Tuning a minibinder against a CesT family chaperone

The target is a CesT family type III secretion system chaperone from Pseudochelatococcus lubricantis. The site spans an exposed strand edge, the neighbouring sheet face and nearby helices and loops. All structures and binding effects here come from computer prediction, not from laboratory measurement.

Target sequence: MVAAADADELIDGFGRSIGLRDVAFDENGGAILMFDDILTGFRHDRDKHLIAMYGPVINTAIDHDADLYAGFLELSLGWSLAGKGCAGFNRDFDLLFFVNTVSLAGLEQERFNAFVKENLETIETWRRYAASGAFSGADKSPGPSAVSATDLMGGLLKRV

Starting 63-residue binder: MRYRAAEIIIDSDVELDPEGFAALIENVLDQFDEAFGESNKSPERRLELARTAVYLFALRREL

Structure prediction before any mutation:
């Protein structure tokens, strides 16, 4: 039986690796870290011996067309199949989130740090897609977009 | 890592009624100013970020 790592040590160690001190989960297992303008929440689930990390991608109080949401559902399928997290929607807070979890069983500091960094990269990528019009077919302007919605959807569909 | 990072501390004893929510918003705005300075975002964007932080705090109960 692999022992569960200490979640408080892991989040403190991550914090120190980026210049923060004394980062800890609160008495309810929560922590909030902000990376520039990317807010993220962390939850230590003591019963399941895992840490969840989540961050908002889309403010759903603003009107968006259905193609944007369908695009994120397709991204969520691809990320979920790869074991790299998923999208979630919360109507009470008008936010679409990226969410990922990691088991504390045998979890080392280096792997937890990579988990956080990979999730931040995903949130940044998903925010870029939302902002760039990647899921919209209406704008055919040859803008400086790195990935078009058609290319992304085609790639995801071909892999499934 | 290339981010300027900060921890946002929300007191777990604060009630989430309307007055508590407003107090949390003001506290988070103060923390943003301490960590990042006041001048880099519009007032509307700052409020949106502060509201989001309070939502992340509230969301921890559901996870």
């Amino acid at each position: 039986m692999v022992a569960a790592a200490d979640a408080d040590e892991l989040i403190d160690g991550f914090g120190r690796s980026i210049g923060l001190r004394d980062v800890a989960f609160d008495e309810n297992g929560g922590a909030i870290l902000m990376f520039d303008d990317i807010l993220t929440g962390f939850r230590h689930d003591r019963d399941k011996h895992l840490i969840a990390m989540y961050g908002p991608v889309i403010n759903t109080a603003i009107d968006h067309d259905a193609d944007l949401y369908a695009g994120f559902l397709e991204l969520s399928l691809g990320w979920s199949l790869a074991g790299k997290g998923c999208a979630g929607f919360n109507r009470d807070f008008d936010l679409l989130f990226f969410v990922n979890t990691v088991s504390l069983a045998g979890l080392e500091q280096e792997r937890f740090n990579a988990f956080v960094k990979e999730n931040l990269e995903t949130i940044e990528t998903w925010r870029r897609y939302a902002a760039s019009g990647a899921f919209s077919g209406a704008d055919k302007s040859p803008g400086p977009s790195a990935v078009s919605a058609t290319d992304l959807m085609g790639g995801l569909l071909k892999r499934v | 890592m290339r981010y300027r990072a900060a921890e946002i501390i929300i007191d777990s004893d604060v009630e989430l009624d309307p007055e508590g929510f407003a107090a949390l918003i003001e506290n988070v705005l103060d923390q943003f100013d301490e960590a990042f300075g006041e001048s880099n975002k519009s007032p509307e964007r700052r409020l949106e970020l502060a509201r989001t932080a309070v939502y992340l705090f509230a969301l921890r109960r559901e996870l």

Binder residues A6 and I8 pair backbone to backbone with target M34 and I32, extending the sheet. The binder's second helix lies across target L39, Y54, F93 and F97, while its N-terminus reaches target L120 and E124. Each variant is made from the parent, the best design so far. Residues belong to the binder unless marked as the target's.

Bearing A5→Q, I8→V, Y55→F and R60→F, the first variant is predicted to bind less strongly, though with some doubt. Q5 and V8 only graze the target, and the backbone pairing at position 8 is lost. F55 adds target L95, while F60 trades a salt bridge with target D26 for packing around target G41 and F42. The loosened strand may outweigh the new helix contacts.

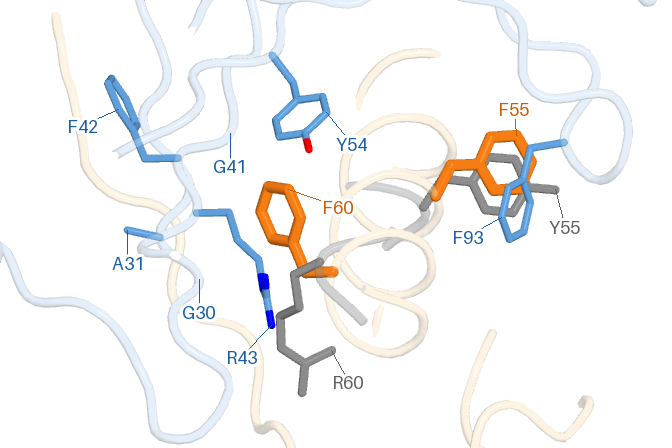
R60→F and Y55→F near target G41, F42, R43 and F93, with old side chains gray, new ones orange and target residues blue. The close-ups each come from a single predicted structure, whose polar contacts are dashed; the discussion ignores those that don't recur across predictions.

R51→N is expected to weaken the complex. R51, in the second helix, has no steady target contact, and N51 merely brushes target N59. Nearby E48 loses its hydrogen bond to that residue, so the cost may be indirect.

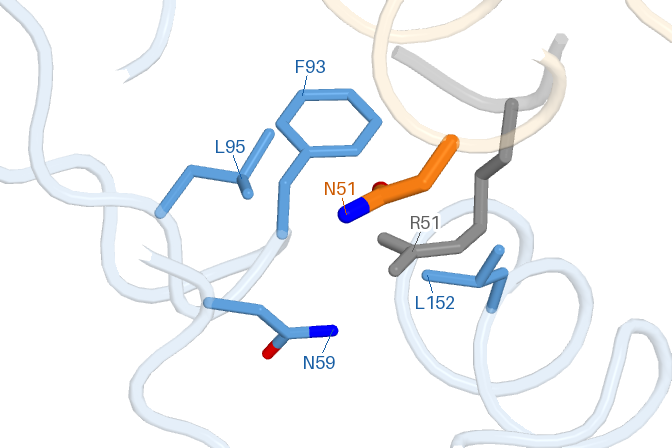
R51→N near target N59, F93 and L95, with the old binder laid onto the new pose.

With R2→K, A5→M, F36→Y and R45→E, the design roughly matches the parent in predicted binding. K2 is free of the target, M5 reaches target I18 instead of L20, and Y36 still rests on target M34. E45 gives up the salt bridge to target D37, but K41 forms one, which may compensate.

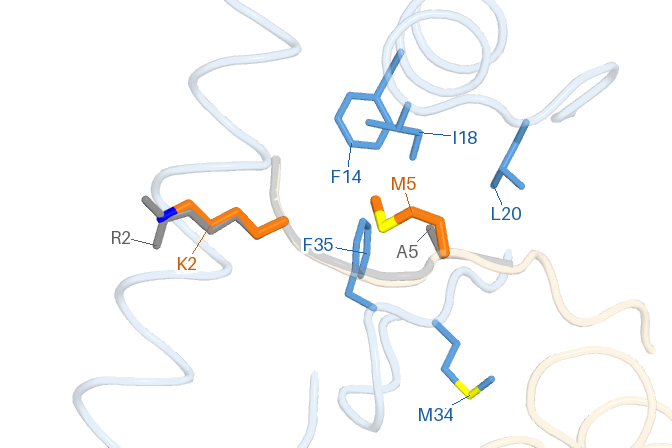
A5→M and R2→K, with target F14, I18, L20 and F35.

The model estimates that A5→Y leaves binding about the same. This strand position keeps its contacts with target L20 and F35 and adds I18. There seems to be room for a ring, but little reward.

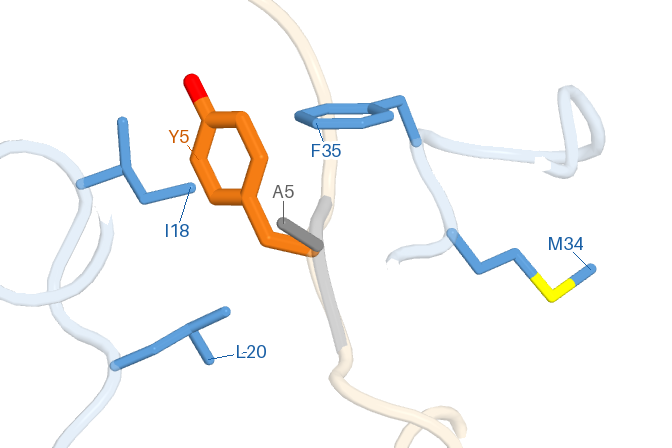
A5→Y beside target I18, L20 and F35.

Carrying R2→K, A6→I, I8→T and L59→F, the binder is predicted to bind far less strongly. It cannot be placed reliably, so there are no new contacts to read. Both sheet-pairing residues change, as does the leucine against target Y54, F93 and F97, and no single mutation can be blamed.

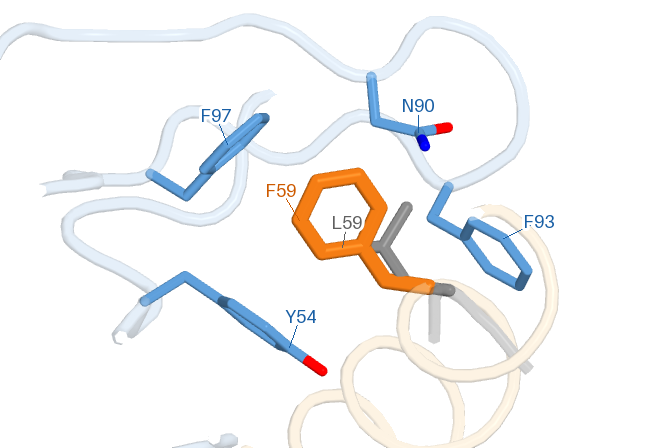
L59→F among target Y54, N90, F93 and F97.

I8→T with E48→L is expected to weaken the complex greatly, again leaving no dependable pose. Leucine cannot keep the E48 side-chain hydrogen bond to target N59, and threonine puts a hydroxyl where isoleucine meets greasy target I32. I8→T is shared with the previous variant, which makes it a suspect.

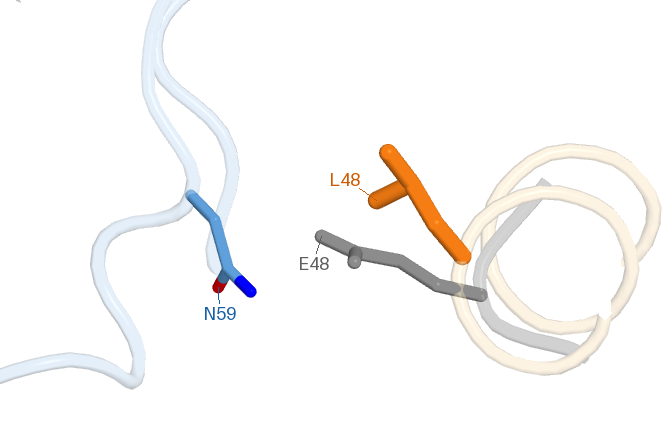
E48→L near target N59, with the variant laid onto the earlier design's pose.

The set I10→K, R51→S, A53→F and L63→D falls far below the parent in predicted binding. No credible complex emerges. Charges replace nonpolar residues that touch target I32 (position 10) and R43 and Y54 (position 63), and a ring replaces the small alanine against target L39. Any of these could be disruptive.

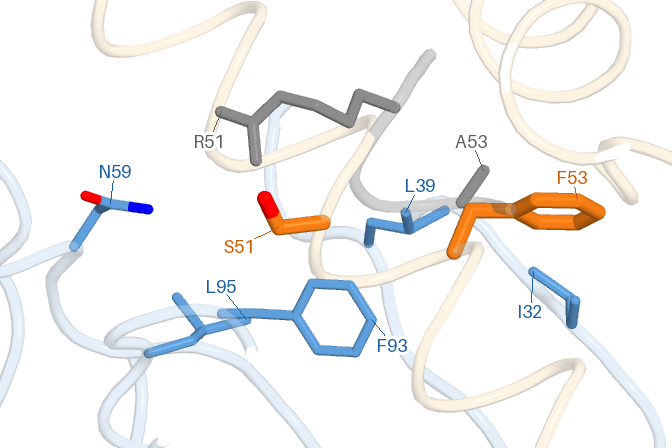
A53→F and R51→S, with target I32, L39, N59 and F93.

The model estimates that R60→Q boosts binding, and this variant becomes the parent. Arginine, near the end of the second helix, makes a salt bridge to target D26. Glutamine instead hydrogen bonds to target Y54 and to the backbone of target A31 and F42. A shorter, neutral amide can both donate and accept hydrogen bonds, which plausibly suits these polar groups on the sheet better.

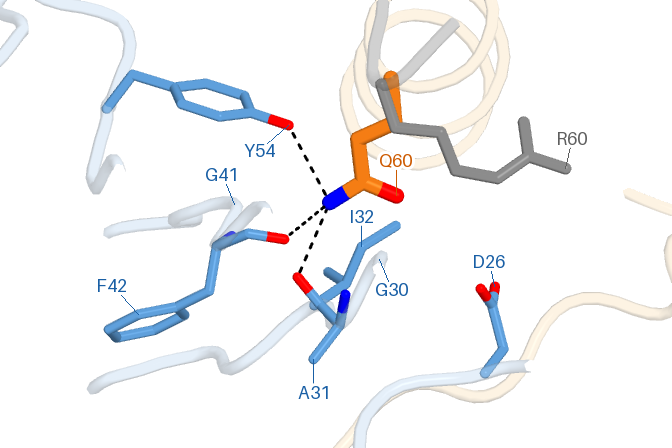
R60→Q among target D26, A31, F42 and Y54.

With R4→H and F32→W, the binder is predicted to hold the target less strongly. H4 keeps the backbone bonds to target D36, and W32, in the first helix, still touches target M34. The second helix gains contacts around target N59 and T60 while L59 leaves target Y54. Tryptophan's bulk might shift that helix, but its effect is not isolated.

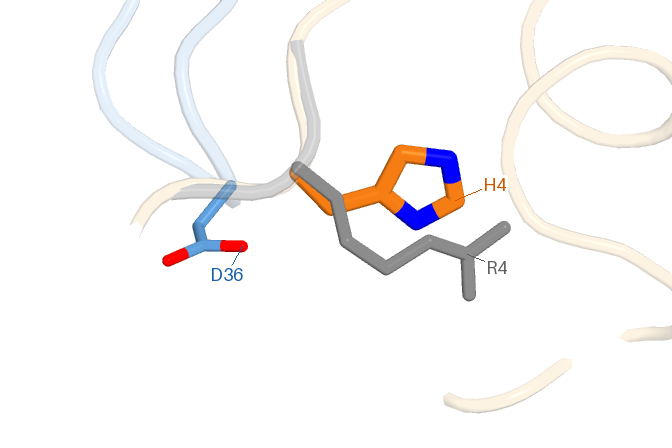
R4→H beside target D36.

F32→Y is expected to leave the complex essentially unchanged. The ring still lies on target M34, and its added hydroxyl finds no target partner. Small gains and losses along the second helix appear to cancel.

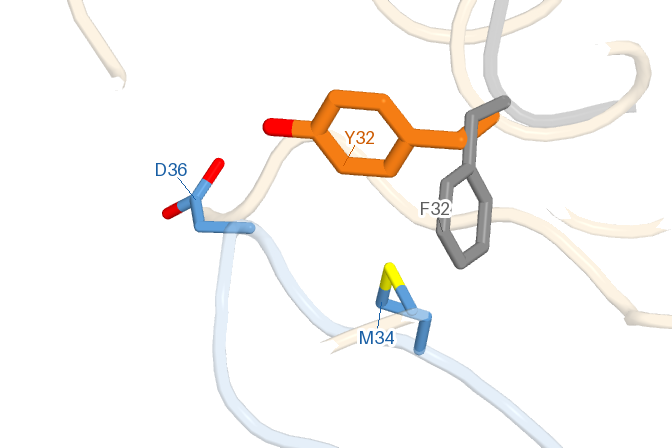
F32→Y near target M34 and D36.

The pair R45→N and R61→L is about level with the parent in the prediction. N45 loses the salt bridge to target D37, but also removes a positive charge near target R127, so attraction and repulsion may vanish together. Position 61 only skims target N28 with either side chain.

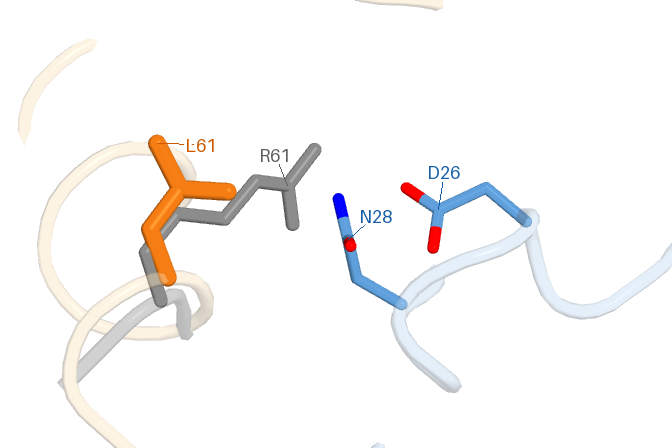
R61→L near target D26 and N28.

By the model's estimate, I8→F sharply diminishes binding. No trustworthy pose remains, and this time a single mutation is responsible. Phenylalanine is nonpolar too, so shape probably matters: branched isoleucine favors a strand and fits against target I32, where a ring may disturb the backbone pairing.

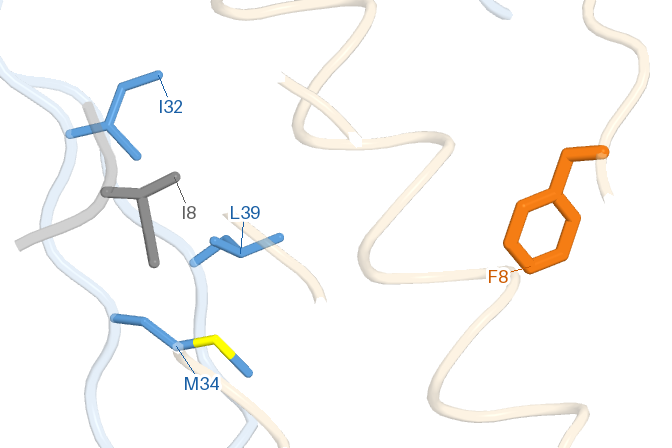
I8→F near target I32, M34 and L39, with the variant laid onto the earlier design's pose.

Bearing L49→Y, the binder is predicted to bind less strongly. In the parent, this helix leucine only lightly touches target M34, D37 and L39. Tyrosine packs against the first two, while L63 loses target Y54. The extra bulk may unseat the helix, though the contacts do not settle this.

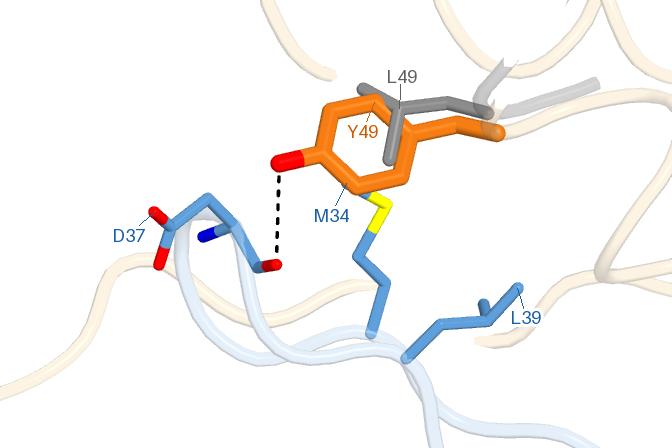
L49→Y beside target M34, D37 and L39.

A5→G, E7→K, F36→R and R61→Q together are expected to weaken the complex severely. No reliable pose is found. Glycine makes the strand more flexible, lysine reverses the charge beside target V23 and L33, and arginine replaces a ring resting on target M34. Their shares cannot be separated.

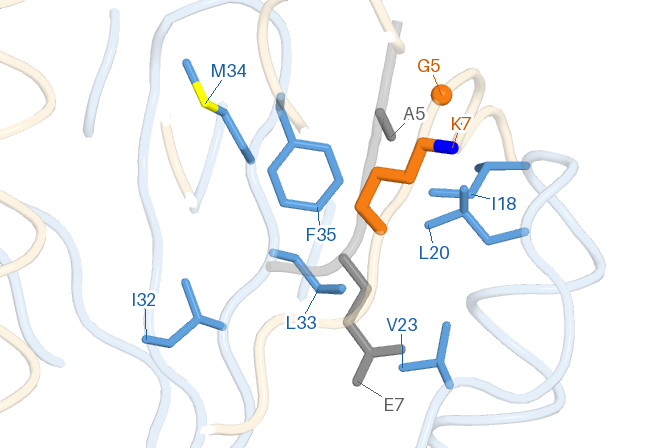
E7→K and A5→G near target V23, L33 and F35, with the variant laid onto the earlier design's pose.

A5→G with I8→K ranks far below the parent in predicted binding, also without a settled pose. Glycine removes the methyl group that meets target F35, and lysine brings a charge to target I32. Every variant that replaces I8 has fared worse or probably worse.

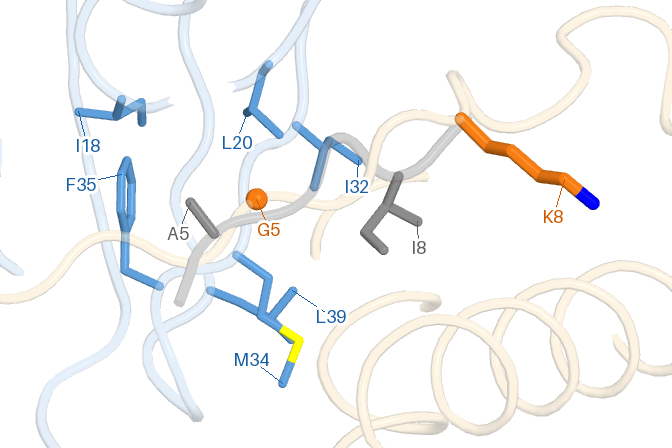
I8→K and A5→G near target I32, M34 and F35, with the variant laid onto the earlier design's pose.

The model estimates that E7→Q with T52→I improves binding, so both are carried forward. Q7 stays on target V23 and L33 and adds a hydrogen bond to the backbone of target A24. I52 covers target L39 and P56 as threonine does, but is wholly nonpolar, and nearby L56 gains contact with target I32 and F97. Either mutation could supply the benefit.

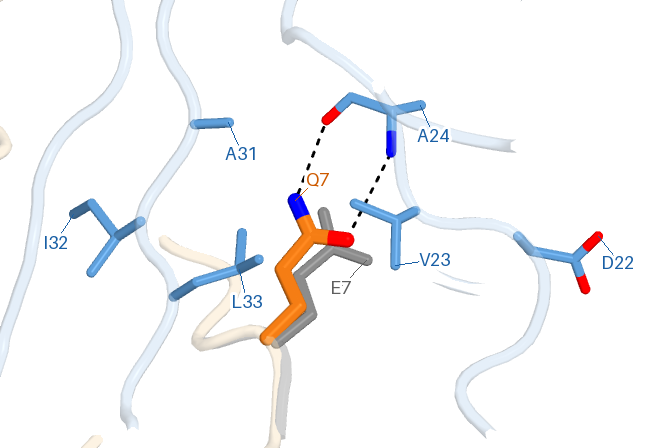
E7→Q among target V23, A24 and L33.

With F32→M and Y55→F, the binder is predicted to bind about as strongly as the parent. M32 retains target M34. F55 spreads from target F93 to N90, L95 and F97, but L59 loses target Y54, perhaps offsetting the wider contact.

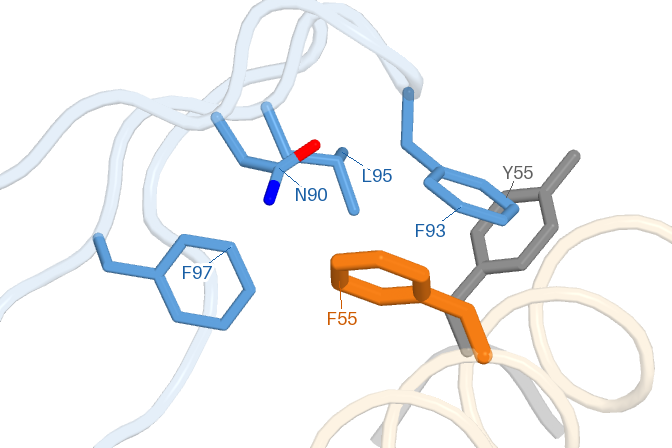
Y55→F beside target N90, F93, L95 and F97.

I9→R, P18→D, Y55→R and L59→F together are expected to strengthen the complex, giving a new parent. Position 9, previously free, now hydrogen bonds to the backbone of target D22, while position 18 remains off the interface. R55 lies along target F93 and L95 and bonds to the backbone of target F93 and D94. F59 reaches beyond target Y54 to N90, F93 and F97, a plausible aromatic fit. No mutation earns sole credit, but L59→F, seen earlier in a much poorer variant, is evidently tolerated here.

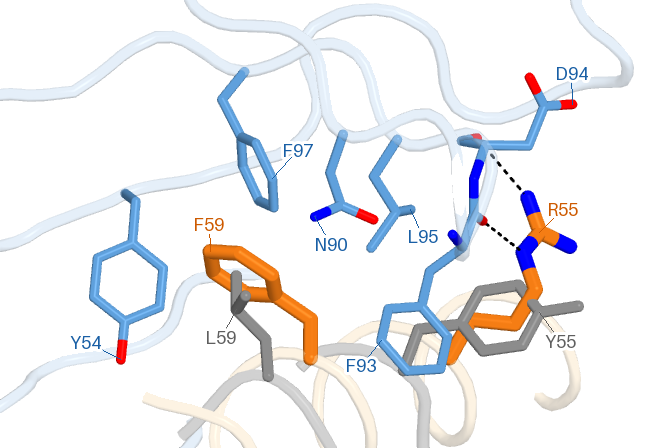
L59→F and Y55→R among target Y54, F93, D94 and F97.

K41→L with E62→S roughly equals the parent in predicted binding and is not kept. The loop residue at 41 loses only a glancing contact with target D37, and S62 still touches target F93. Neither charge appears important.

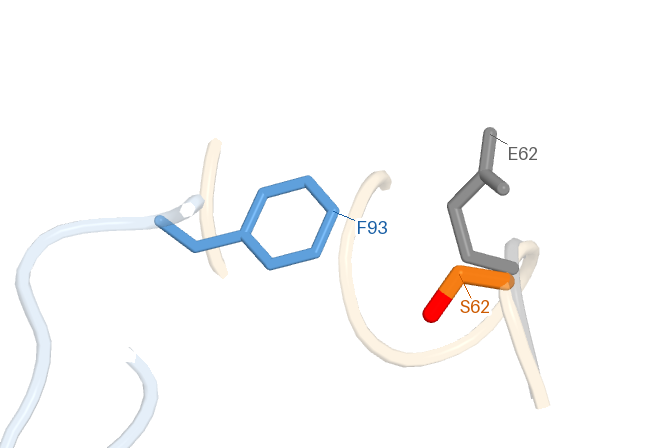
E62→S beside target F93.

The best design carries E7→Q, I9→R, P18→D, T52→I, Y55→R, L59→F and R60→Q. It is predicted to bind far better than the start, with a confidently modelled interface.

Final sequence: MRYRAAQIRIDSDVELDDEGFAALIENVLDQFDEAFGESNKSPERRLELARIAVRLFAFQREL

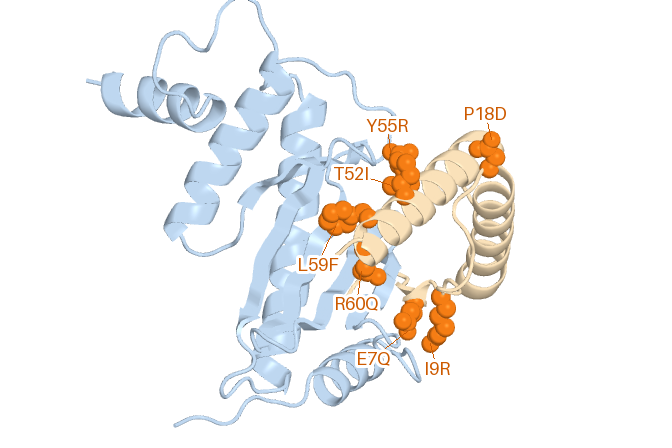
The final complex, with the target pale blue, the binder pale orange and side chains that differ from the start as orange spheres.

For this target, the predictions favor a binder strand that pairs with target I32 and M34 through positions 6 and 8, with isoleucine at 8. On the sheet face they favor a nonpolar helix surface: I52, A53 and L56 over target L39, and F59 against target Y54, F93 and F97. Around this core they favor side chains that hydrogen bond to the target's backbone. Q60 has the clearest support, while Q7, R9 and R55, like I52 and F59, come from combined mutations. Position 5 accepts larger nonpolar or aromatic residues, and position 32 accepts tyrosine or methionine, without predicted gain.

The predictions argue against replacing I8, putting tyrosine at 49 or asparagine at 51. With less certainty, they also disfavor glycine in the strand, tryptophan at 32 and new charges on nonpolar contacts. The salt bridges at 45 and 60 appear dispensable, and added contact alone is no guarantee of better modelled binding.